# Fitting a minibinder to ribosomal protein bS6

Let's begin with a tryptophan, the only one in our target sequence, sitting on a helix beside the protein's strands. The target was small ribosomal subunit protein bS6 from Chlamydiota, and the binder was a 66-residue miniprotein.

The target sequence: MKKKTGQLYEGAYVFSVTLSEDARRKALEKVTSGITNYGGEVLKIHDQGRKKLAYTIRGAREGYYYFIYFTVAPEAIAELWREYHLNEDLLRFMTLKASAVKEVLEFATLPE

The starting binder: GRKIRIEVEVSKEDLRLFMMASEENPKYAKDPELEEELKKLIDEGFEPIAIIEEDGEYYVIFEKEE

In silico complex, binder last:
């Protein structure tokens, strides 16, 4: 029997540094729960730590960076982005189709 | 206030660079024309507010209030 799987994505998420550690964990859980609520599966989370942003968003100069590899039906992406736009804890986000889960992230280096 | 919106087409690779740009890795794009355009928008006070994927192409939506 053919297993039904969604499309693989790489998501980047940047949270406000004004969040307490507990609030940040809850904000991350909200993101991952959103994925699973749409029938997706979270495969890998890379905690990239606190970084100074190259440009400000809503006055923020730093952020907590996470990368999440996950699967979800492609039609769910628009709904996820709608939720993200309403999420005041998220300073920055992106979602890109991915061909493989990266177990180690390297920045600013490799074309796909 | 009126809002001005500008849509910029980006490759997948350049989108990844732009979203991850930090003081440690300040590059916005590999394409030098796009790099200059993105820097200009940021310098003029635009903020990226949305990313759209359509038919395999990616777009960053920038917005500035007048």
């Amino acid at each position: 029997m053919k297993k039904k799987t969604g499309q693989l994505y790489e998501g980047a998420y940047v949270f406000s540094v004004t969040l307490s550690e507990d609030a940040r964990r809850k904000a991350l859980e909200k993101v991952t729960s959103g994925i699973t609520n749409y029938g997706g599966e979270v495969l890998k989370i890379h905690d990239q730590g606190r970084k100074k942003l190259a440009y400000t968003i809503r006055g923020a100069r730093e952020g907590y960076y996470y990368f999440i590899y996950f699967t979800v039906a492609p039609e769910a992406i628009a709904e996820l982005w709608r939720e993200y736009h309403l999420n005041e804890d998220l300073l920055r986000f992106m979602t890109l189709k991915a061909s493989a889960v990266k177990e180690v992230l390297e920045f600013a280096t490799l074309p796909e | 206030g009126r809002k001005i919106r500008i849509e910029v087409e980006v490759s997948k690779e350049d989108l990844r660079l732009f979203m991850m740009a930090s003081e440690e890795n300040p590059k916005y794009a590999k394409d030098p024309e796009l790099e200059e355009e993105l820097k200009k928008l940021i310098d003029e006070g635009f903020e990226p507010i949305a990313i759209i994927e359509e038919d395999g192409e990616y777009y960053v939506i920038f917005e500035k209030e007048e």

Every structure and binding outcome here came from prediction, and none was measured. In each round, a script made substitutions in the best binder so far, the incumbent. The starting design had no reliable placement on the target.

## Round 1: Glu13 to Lys and Glu24 to Trp

We began with Glu13 to Lys in the binder's first helix and Glu24 to Trp in the following loop. Neither glutamate had a definable partner. Against the target, the variant was predicted to perform worse than the starting design, which stayed. It too lacked a reliable placement, so contacts could not explain the difference.

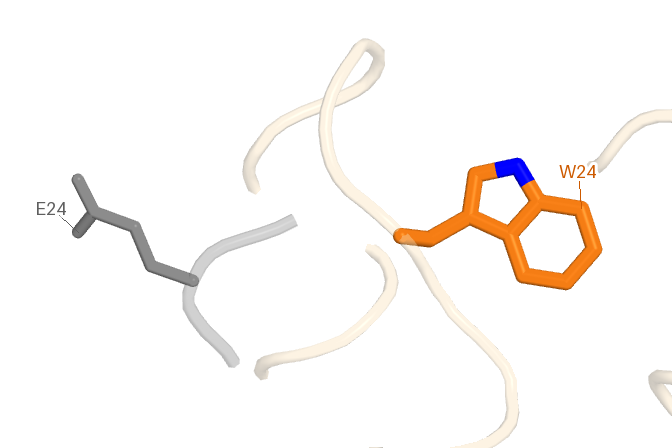
Glu24 to Trp, with the old binder laid onto the new pose: old side chains are gray, new ones orange and target residues blue, though none is near enough to draw here. Throughout, dashed lines are the polar contacts of just the one model drawn; some don't hold up in repeat predictions, and the text doesn't count them.

## Round 2: Leu15 to Ala and Met19 to Phe

Next came Leu15 to Ala and Met19 to Phe, both in the first helix and still without defined contacts. Once they were made, the predicted interaction was greatly strengthened, and this became the incumbent.

Phe19 lay against the target's Ala12, Val14, Tyr65, Arg92, Phe93 and Met94, while Ala15 only grazed target Met94 and Leu96. An aromatic ring plausibly suited that largely hydrophobic strand surface, though removing the leucine may also have made room.

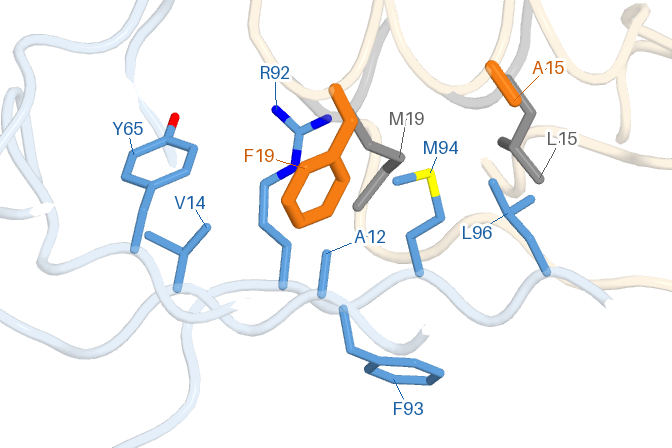
Met19 to Phe and Leu15 to Ala, with target Ala12, Val14, Tyr65, Arg92, Phe93, Met94 and Leu96.

## Round 3: Glu23 to Asp and Glu47 to Lys

Glu23 to Asp shortened a loop residue resting on target Lys52. Glu47 to Lys reversed a charge in the second strand, where the glutamate touched target Ile57 and hydrogen-bonded to the backbone of Arg58. With both in place, the binder was predicted to underperform the incumbent badly.

Asp23 merely brushed target Lys52 through Ala54, and Lys47 brushed target Thr56. Either loosened contact could have been responsible.

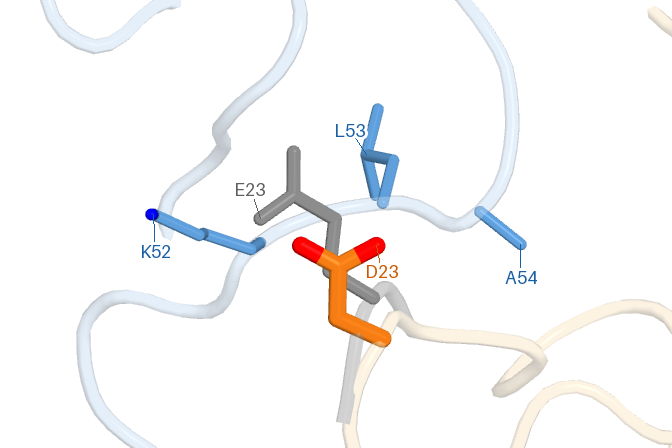
Glu23 to Asp, with target Lys52, Leu53 and Ala54.

## Round 4: Phe18 to Trp

Phe18 to Trp enlarged a first-helix ring that leaned on target Tyr55. When it went into the binder, predicted affinity fell sharply. No dependable binding arrangement remained, which suggested that the larger ring did not fit there.

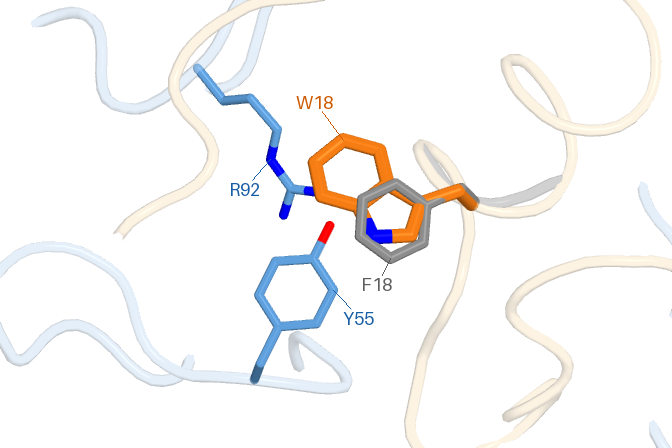
Phe18 to Trp, with target Tyr55 and Arg92.

## Round 5: Glu24 to Leu

Glu24 to Leu removed the charge from a loop residue touching target Pro111. Against the target, this variant performed far worse than the incumbent in the prediction. It could no longer be placed with confidence, and the old proline contact offered little explanation.

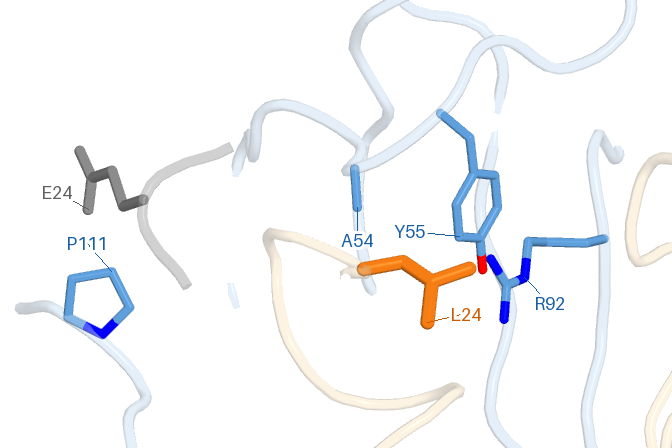
Glu24 to Leu, laid onto the earlier pose, with target Ala54, Tyr55, Arg92 and Pro111.

## Round 6: Asn25 to Ile

Next door, Asn25 to Ile changed a residue with no consistent target partner. Once it was made, the modelled interaction was severely undermined, and the binder lost its defined position. Perhaps asparagine supported a loop shape that branched isoleucine could not adopt.

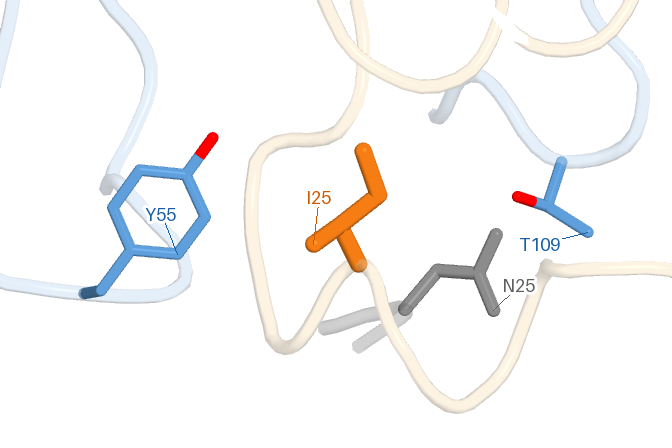
Asn25 to Ile, laid onto the earlier pose, with target Tyr55 and Thr109.

## Round 7: Leu17 to Trp and Phe19 to Glu

Back in the first helix, Leu17 to Trp altered a residue without a lasting target contact, and Phe19 to Glu replaced the ring on the target's hydrophobic patch. With these in place, the modelled binder greatly underperformed the incumbent and had no trustworthy placement. The cost of burying a carboxylate was a likely cause, although the tryptophan may have contributed.

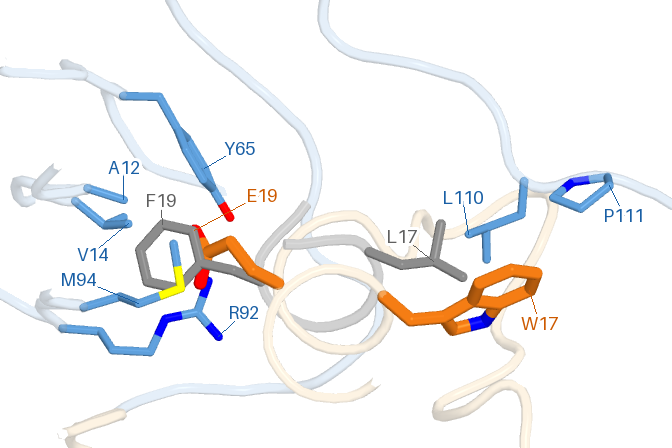
Phe19 to Glu and Leu17 to Trp, with target residues including Ala12, Val14, Tyr65, Arg92 and Met94.

## Round 8: Ala15 to Gly and Arg16 to Pro

Ala15 to Gly came with Arg16 to Pro. The alanine had grazed target Met94 and Leu96; the arginine had formed a salt bridge with target Glu10 and touched Leu96. When the pair went in, computed affinity fell steeply.

Pro16 touched target Met94 and Leu96, but the salt bridge vanished, as did hydrogen bonds from binder Lys12 and Tyr58 to the target's Lys97 backbone. Glycine and proline both tend to destabilize helices, which probably added to the damage.

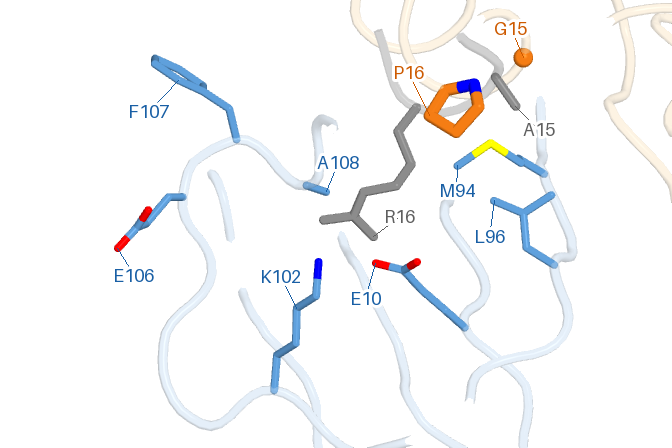
Arg16 to Pro and Ala15 to Gly, with target residues including Glu10, Met94, Leu96 and Lys102.

## Round 9: Ser22 to Phe and Ile52 to Leu

Ser22 to Phe enlarged a loop residue skimming target Lys52 through Ala54, and Ile52 to Leu reshaped a strand residue on that target tryptophan, Trp81. The variant was predicted to perform far worse against the target than the incumbent.

Yet Phe22 met target Lys51, Lys52, Leu53 and Tyr65, and Leu52 added target Phe93. Binder Met20 lost target Lys51, hinting at crowding, but the contacts did not clearly explain the drop.

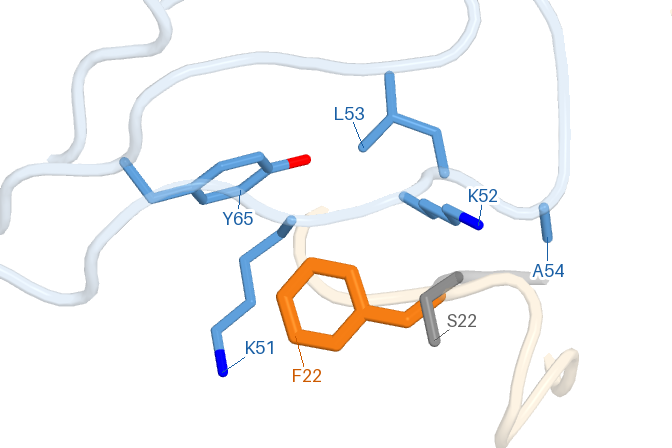
Ser22 to Phe, with target Lys51 through Ala54 and Tyr65.

## Round 10: Phe19 to Met and Tyr28 to Phe

Phe19 to Met took the ring off the hydrophobic patch, while Tyr28 to Phe removed a hydroxyl from a loop residue against target Tyr55. Once both were made, the predicted interaction was heavily undermined.

Phe28 kept target Tyr55 and added Ala54. Met19 reached only target Ala12, Met94 and Leu96, and binder Ile49 lost its backbone hydrogen bond with target Phe93. The flexible methionine seemed to cover the patch less well.

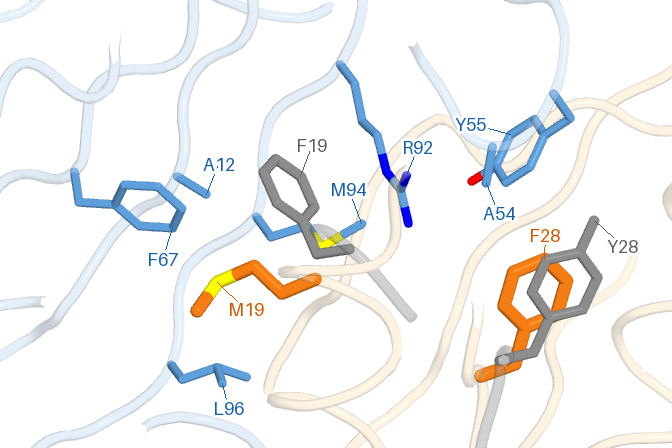
Phe19 to Met and Tyr28 to Phe, with target residues including Ala12, Ala54, Tyr55, Met94 and Leu96.

## Round 11: Phe19 to Met and Ser22 to Asp

Phe19 to Met came up again at the patch, now with Ser22 to Asp at the serine skimming the target's loop. With this pair in place, the binder underperformed the incumbent by a wide predicted margin.

Asp22 formed a salt bridge with target Lys51, and Met19 made backbone hydrogen bonds to target Tyr65 and Arg92. But methionine again failed to pack against target Val14 and Tyr65, a plausible shared cause, although neither round isolated it.

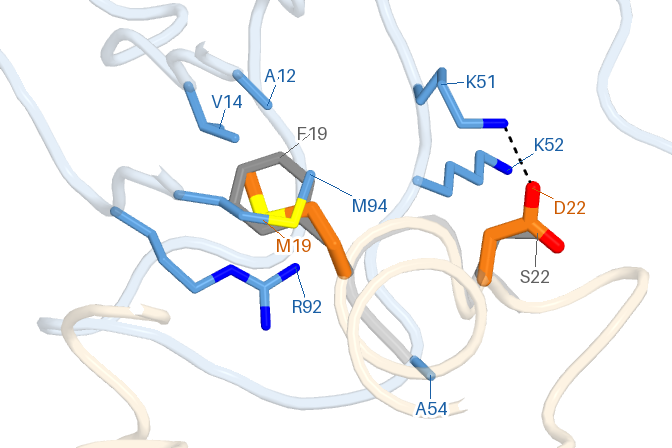
Phe19 to Met and Ser22 to Asp, with target residues including Ala12, Val14, Lys51, Arg92 and Met94.

## Round 12: Arg16 to Ile and Glu47 to Lys

Arg16 to Ile removed the partner of target Glu10, and Glu47 to Lys replaced the side chain bonded to the target's Arg58 backbone. When they entered the binder, expected affinity plunged. No credible placement survived, possibly because polar anchors on the helix and the strand went together.

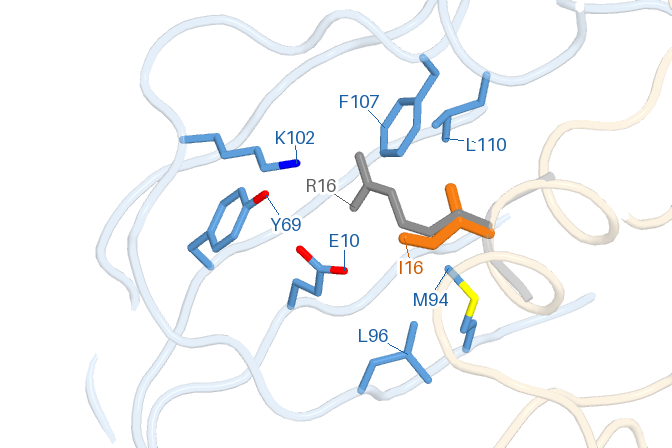
Arg16 to Ile, with target residues including Glu10, Met94, Leu96 and Lys102.

## Round 13: Ser22 to Thr and Ala50 to Asp

Ser22 to Thr added a methyl group beside target Lys52 through Ala54, and Ala50 to Asp changed a second-strand residue resting on target Phe93. Against the target, the variant was predicted to perform better than the incumbent, and it took over.

Thr22 settled against target Lys51 and Phe107, while Asp22's counterpart in this pair, Asp50, hydrogen-bonded to target Trp81 and His85. Both of those rings carry nitrogens that can donate a hydrogen bond to a carboxylate. Either substitution could have supplied the gain.

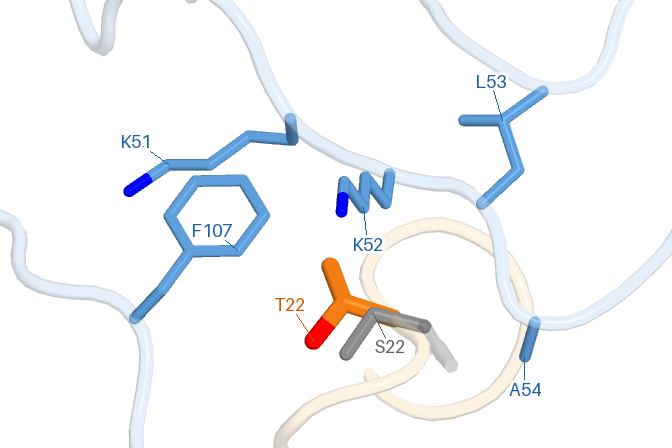
Ser22 to Thr, with target Lys51 through Ala54 and Phe107.

## Round 14: Ala15 to Met

Ala15 to Met lengthened the helix residue grazing target Met94 and Leu96. Once it was made, the computed interaction was weakened.

Met15 made no closer contact, while binder Asp50 lost its hydrogen bond to target Trp81 and binder Phe18 slipped off target Arg92. The extra bulk may have shifted the binder, consistent with leucine having been unhelpful here at the start.

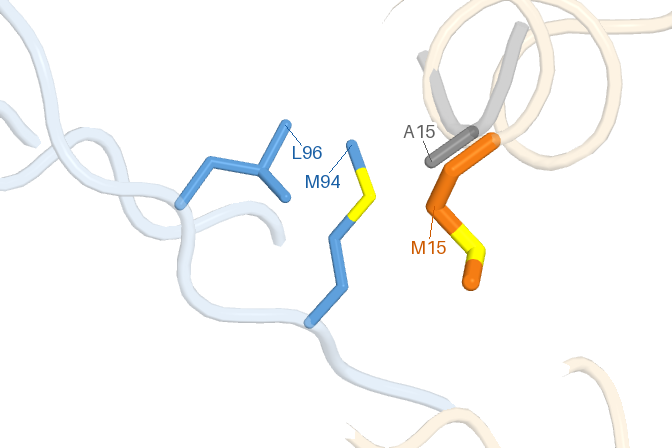
Ala15 to Met, with target Met94 and Leu96.

## Round 15: Pro48 to Glu

Pro48 to Glu changed a second-strand residue lying against target Tyr55 and Arg92. With it in place, the binder was predicted to outperform the incumbent, and it was carried forward.

Glu48 hydrogen-bonded to that tyrosine and formed a salt bridge with that arginine, and binder Glu23 gained a salt bridge with target Lys52. A carboxylate apparently suited both neighbours, and losing proline may also have eased the strand.

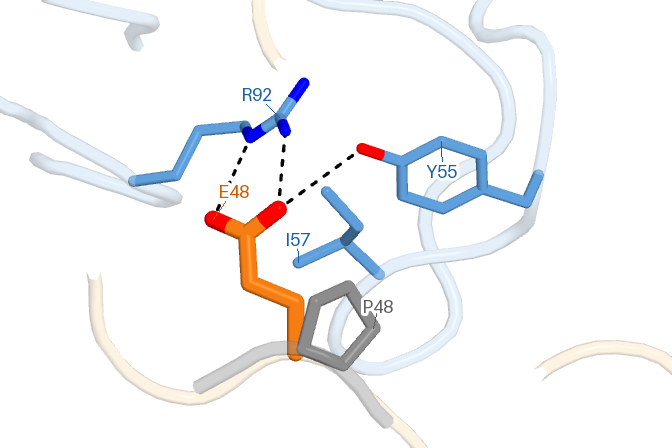
Pro48 to Glu, with target Tyr55, Ile57 and Arg92.

## Round 16: Ala21 to Leu and Thr22 to Asp

In the loop, Ala21 to Leu enlarged a residue lightly touching target Leu53, Ala54 and Tyr65, and Thr22 to Asp replaced one resting on target Phe107. When both went in, predicted affinity fell a long way.

Leu21 met target Ala54 and Tyr55, and Asp22 paired with target Lys51. However, binder Glu23 lost its backbone hydrogen bond and salt bridge to target Lys52, so the loop probably rearranged at a net cost.

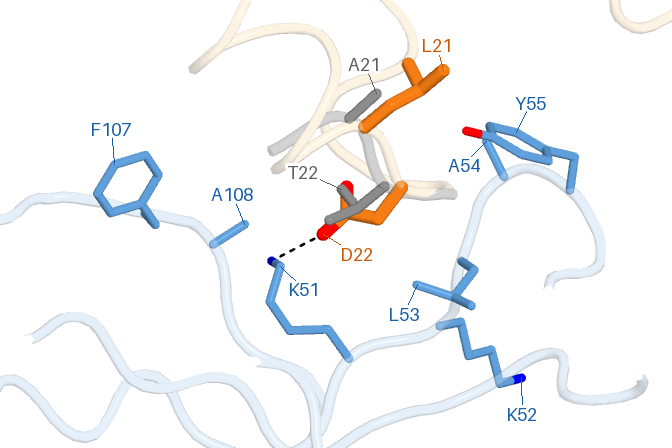
Thr22 to Asp and Ala21 to Leu, with target Lys51 through Tyr55, Phe107 and Ala108.

## Round 17: Ile42 to Val and Glu47 to Arg

Ile42 to Val trimmed a second-helix residue on target Tyr55, and Glu47 to Arg reversed the charge against target Ile57 and Arg58. The variant's predicted performance was about on par with the incumbent, which stayed.

Val42 kept its contact, and Arg47 reached target Tyr55 and hydrogen-bonded to the target's Thr56 backbone. Binder Glu53 gained a salt bridge with target Lys97, while binder Glu48 lost its bond to the tyrosine. Gains and losses seemed to cancel.

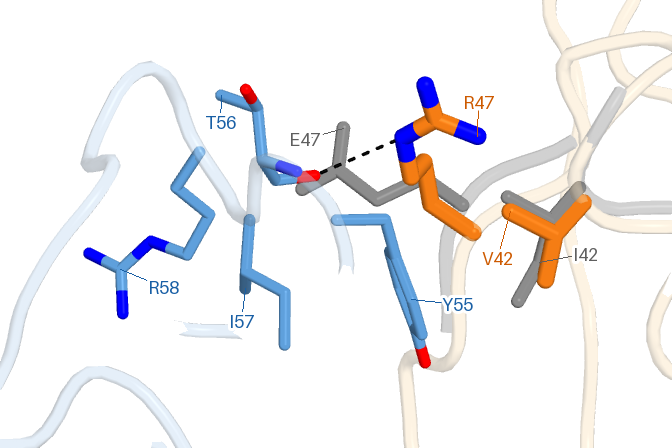
Glu47 to Arg and Ile42 to Val, with target Tyr55 through Arg58.

## Round 18: Ile51 to Leu

Ile51 to Leu moved a branch in a strand side chain touching target Met94. Once it was made, the modelled interaction was undermined.

Leu51 kept that contact, but binder Glu47 stopped packing against target Ile57 and Arg58. Isoleucine's stronger preference for strands may have kept this region aligned.

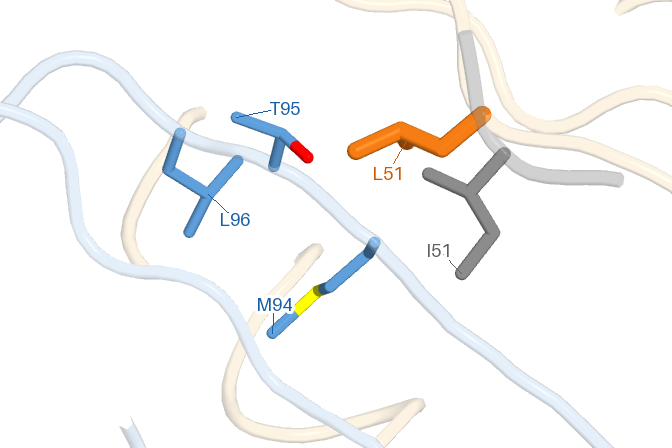
Ile51 to Leu, with target Met94, Thr95 and Leu96.

## Round 19: Phe18 to Met and Asp50 to Ile

Phe18 to Met replaced the ring on target Tyr55, and Asp50 to Ile replaced the hydrogen-bond partner of target Trp81. With both in place, the binder was predicted to underperform the incumbent severely.

Met18 still touched the tyrosine, and Ile50 lay against target Trp81 and Phe93. The hydrogen bond to the tryptophan was gone, as was binder Glu47's to the target's Arg58 backbone. Greasy contact apparently did not compensate, though either substitution could have been at fault.

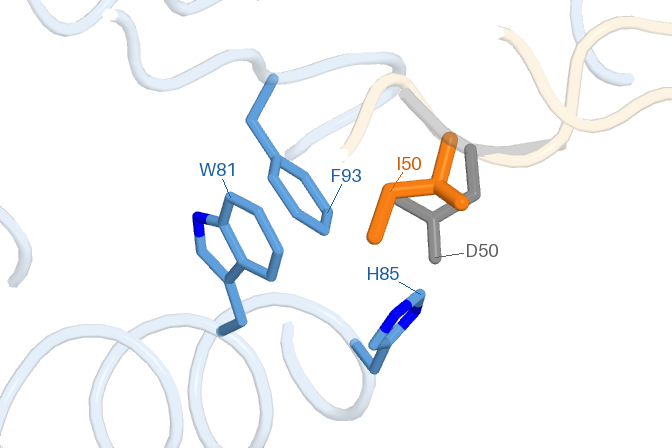
Asp50 to Ile, with target Trp81, His85 and Phe93.

## What this target wants from a binder

The best design emerged from round 15, carrying Leu15 to Ala, Met19 to Phe, Ser22 to Thr, Pro48 to Glu and Ala50 to Asp. It had a confidently modelled interface and was predicted to bind far better than the start.

The final binder: GRKIRIEVEVSKEDARLFFMATEENPKYAKDPELEEELKKLIDEGFEEIDIIEEDGEYYVIFEKEE

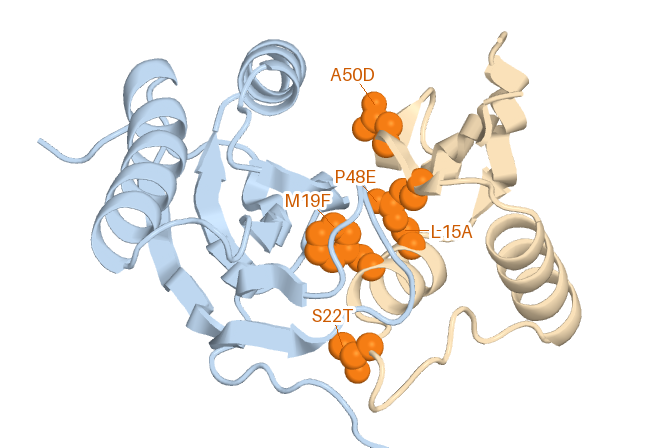
The final complex, with the target pale blue, the binder pale orange and side chains that differ from the start as orange spheres.

So what should you take away? On the binder's first helix, the predictions favored phenylalanine at 19 over the target's hydrophobic strand surface, a small alanine at 15, and phenylalanine at 18 against target Tyr55. Arginine at 16 paired with target Glu10, though it was never tested alone.

Along the binder's second strand, they favored glutamate at 48 for target Tyr55 and Arg92, and isoleucine at 51 on target Met94. Aspartate at 50, facing target Trp81, was favored together with threonine at loop position 22. Position 47 tolerated arginine alongside valine at 42, whereas both pairs with lysine there fared badly.

The predictions argued against tryptophan at 18, methionine at 15, and the hydrophobic replacements tried at 24 and 25. With the caution due to paired substitutions, they also disfavored helix breakers at 15 and 16, losing the ring at 19, and bulk or negative charge around 22. Above all, they favored keeping that ring seated with its surrounding polar partners intact, since extra contacts alone were no promise of better predicted binding.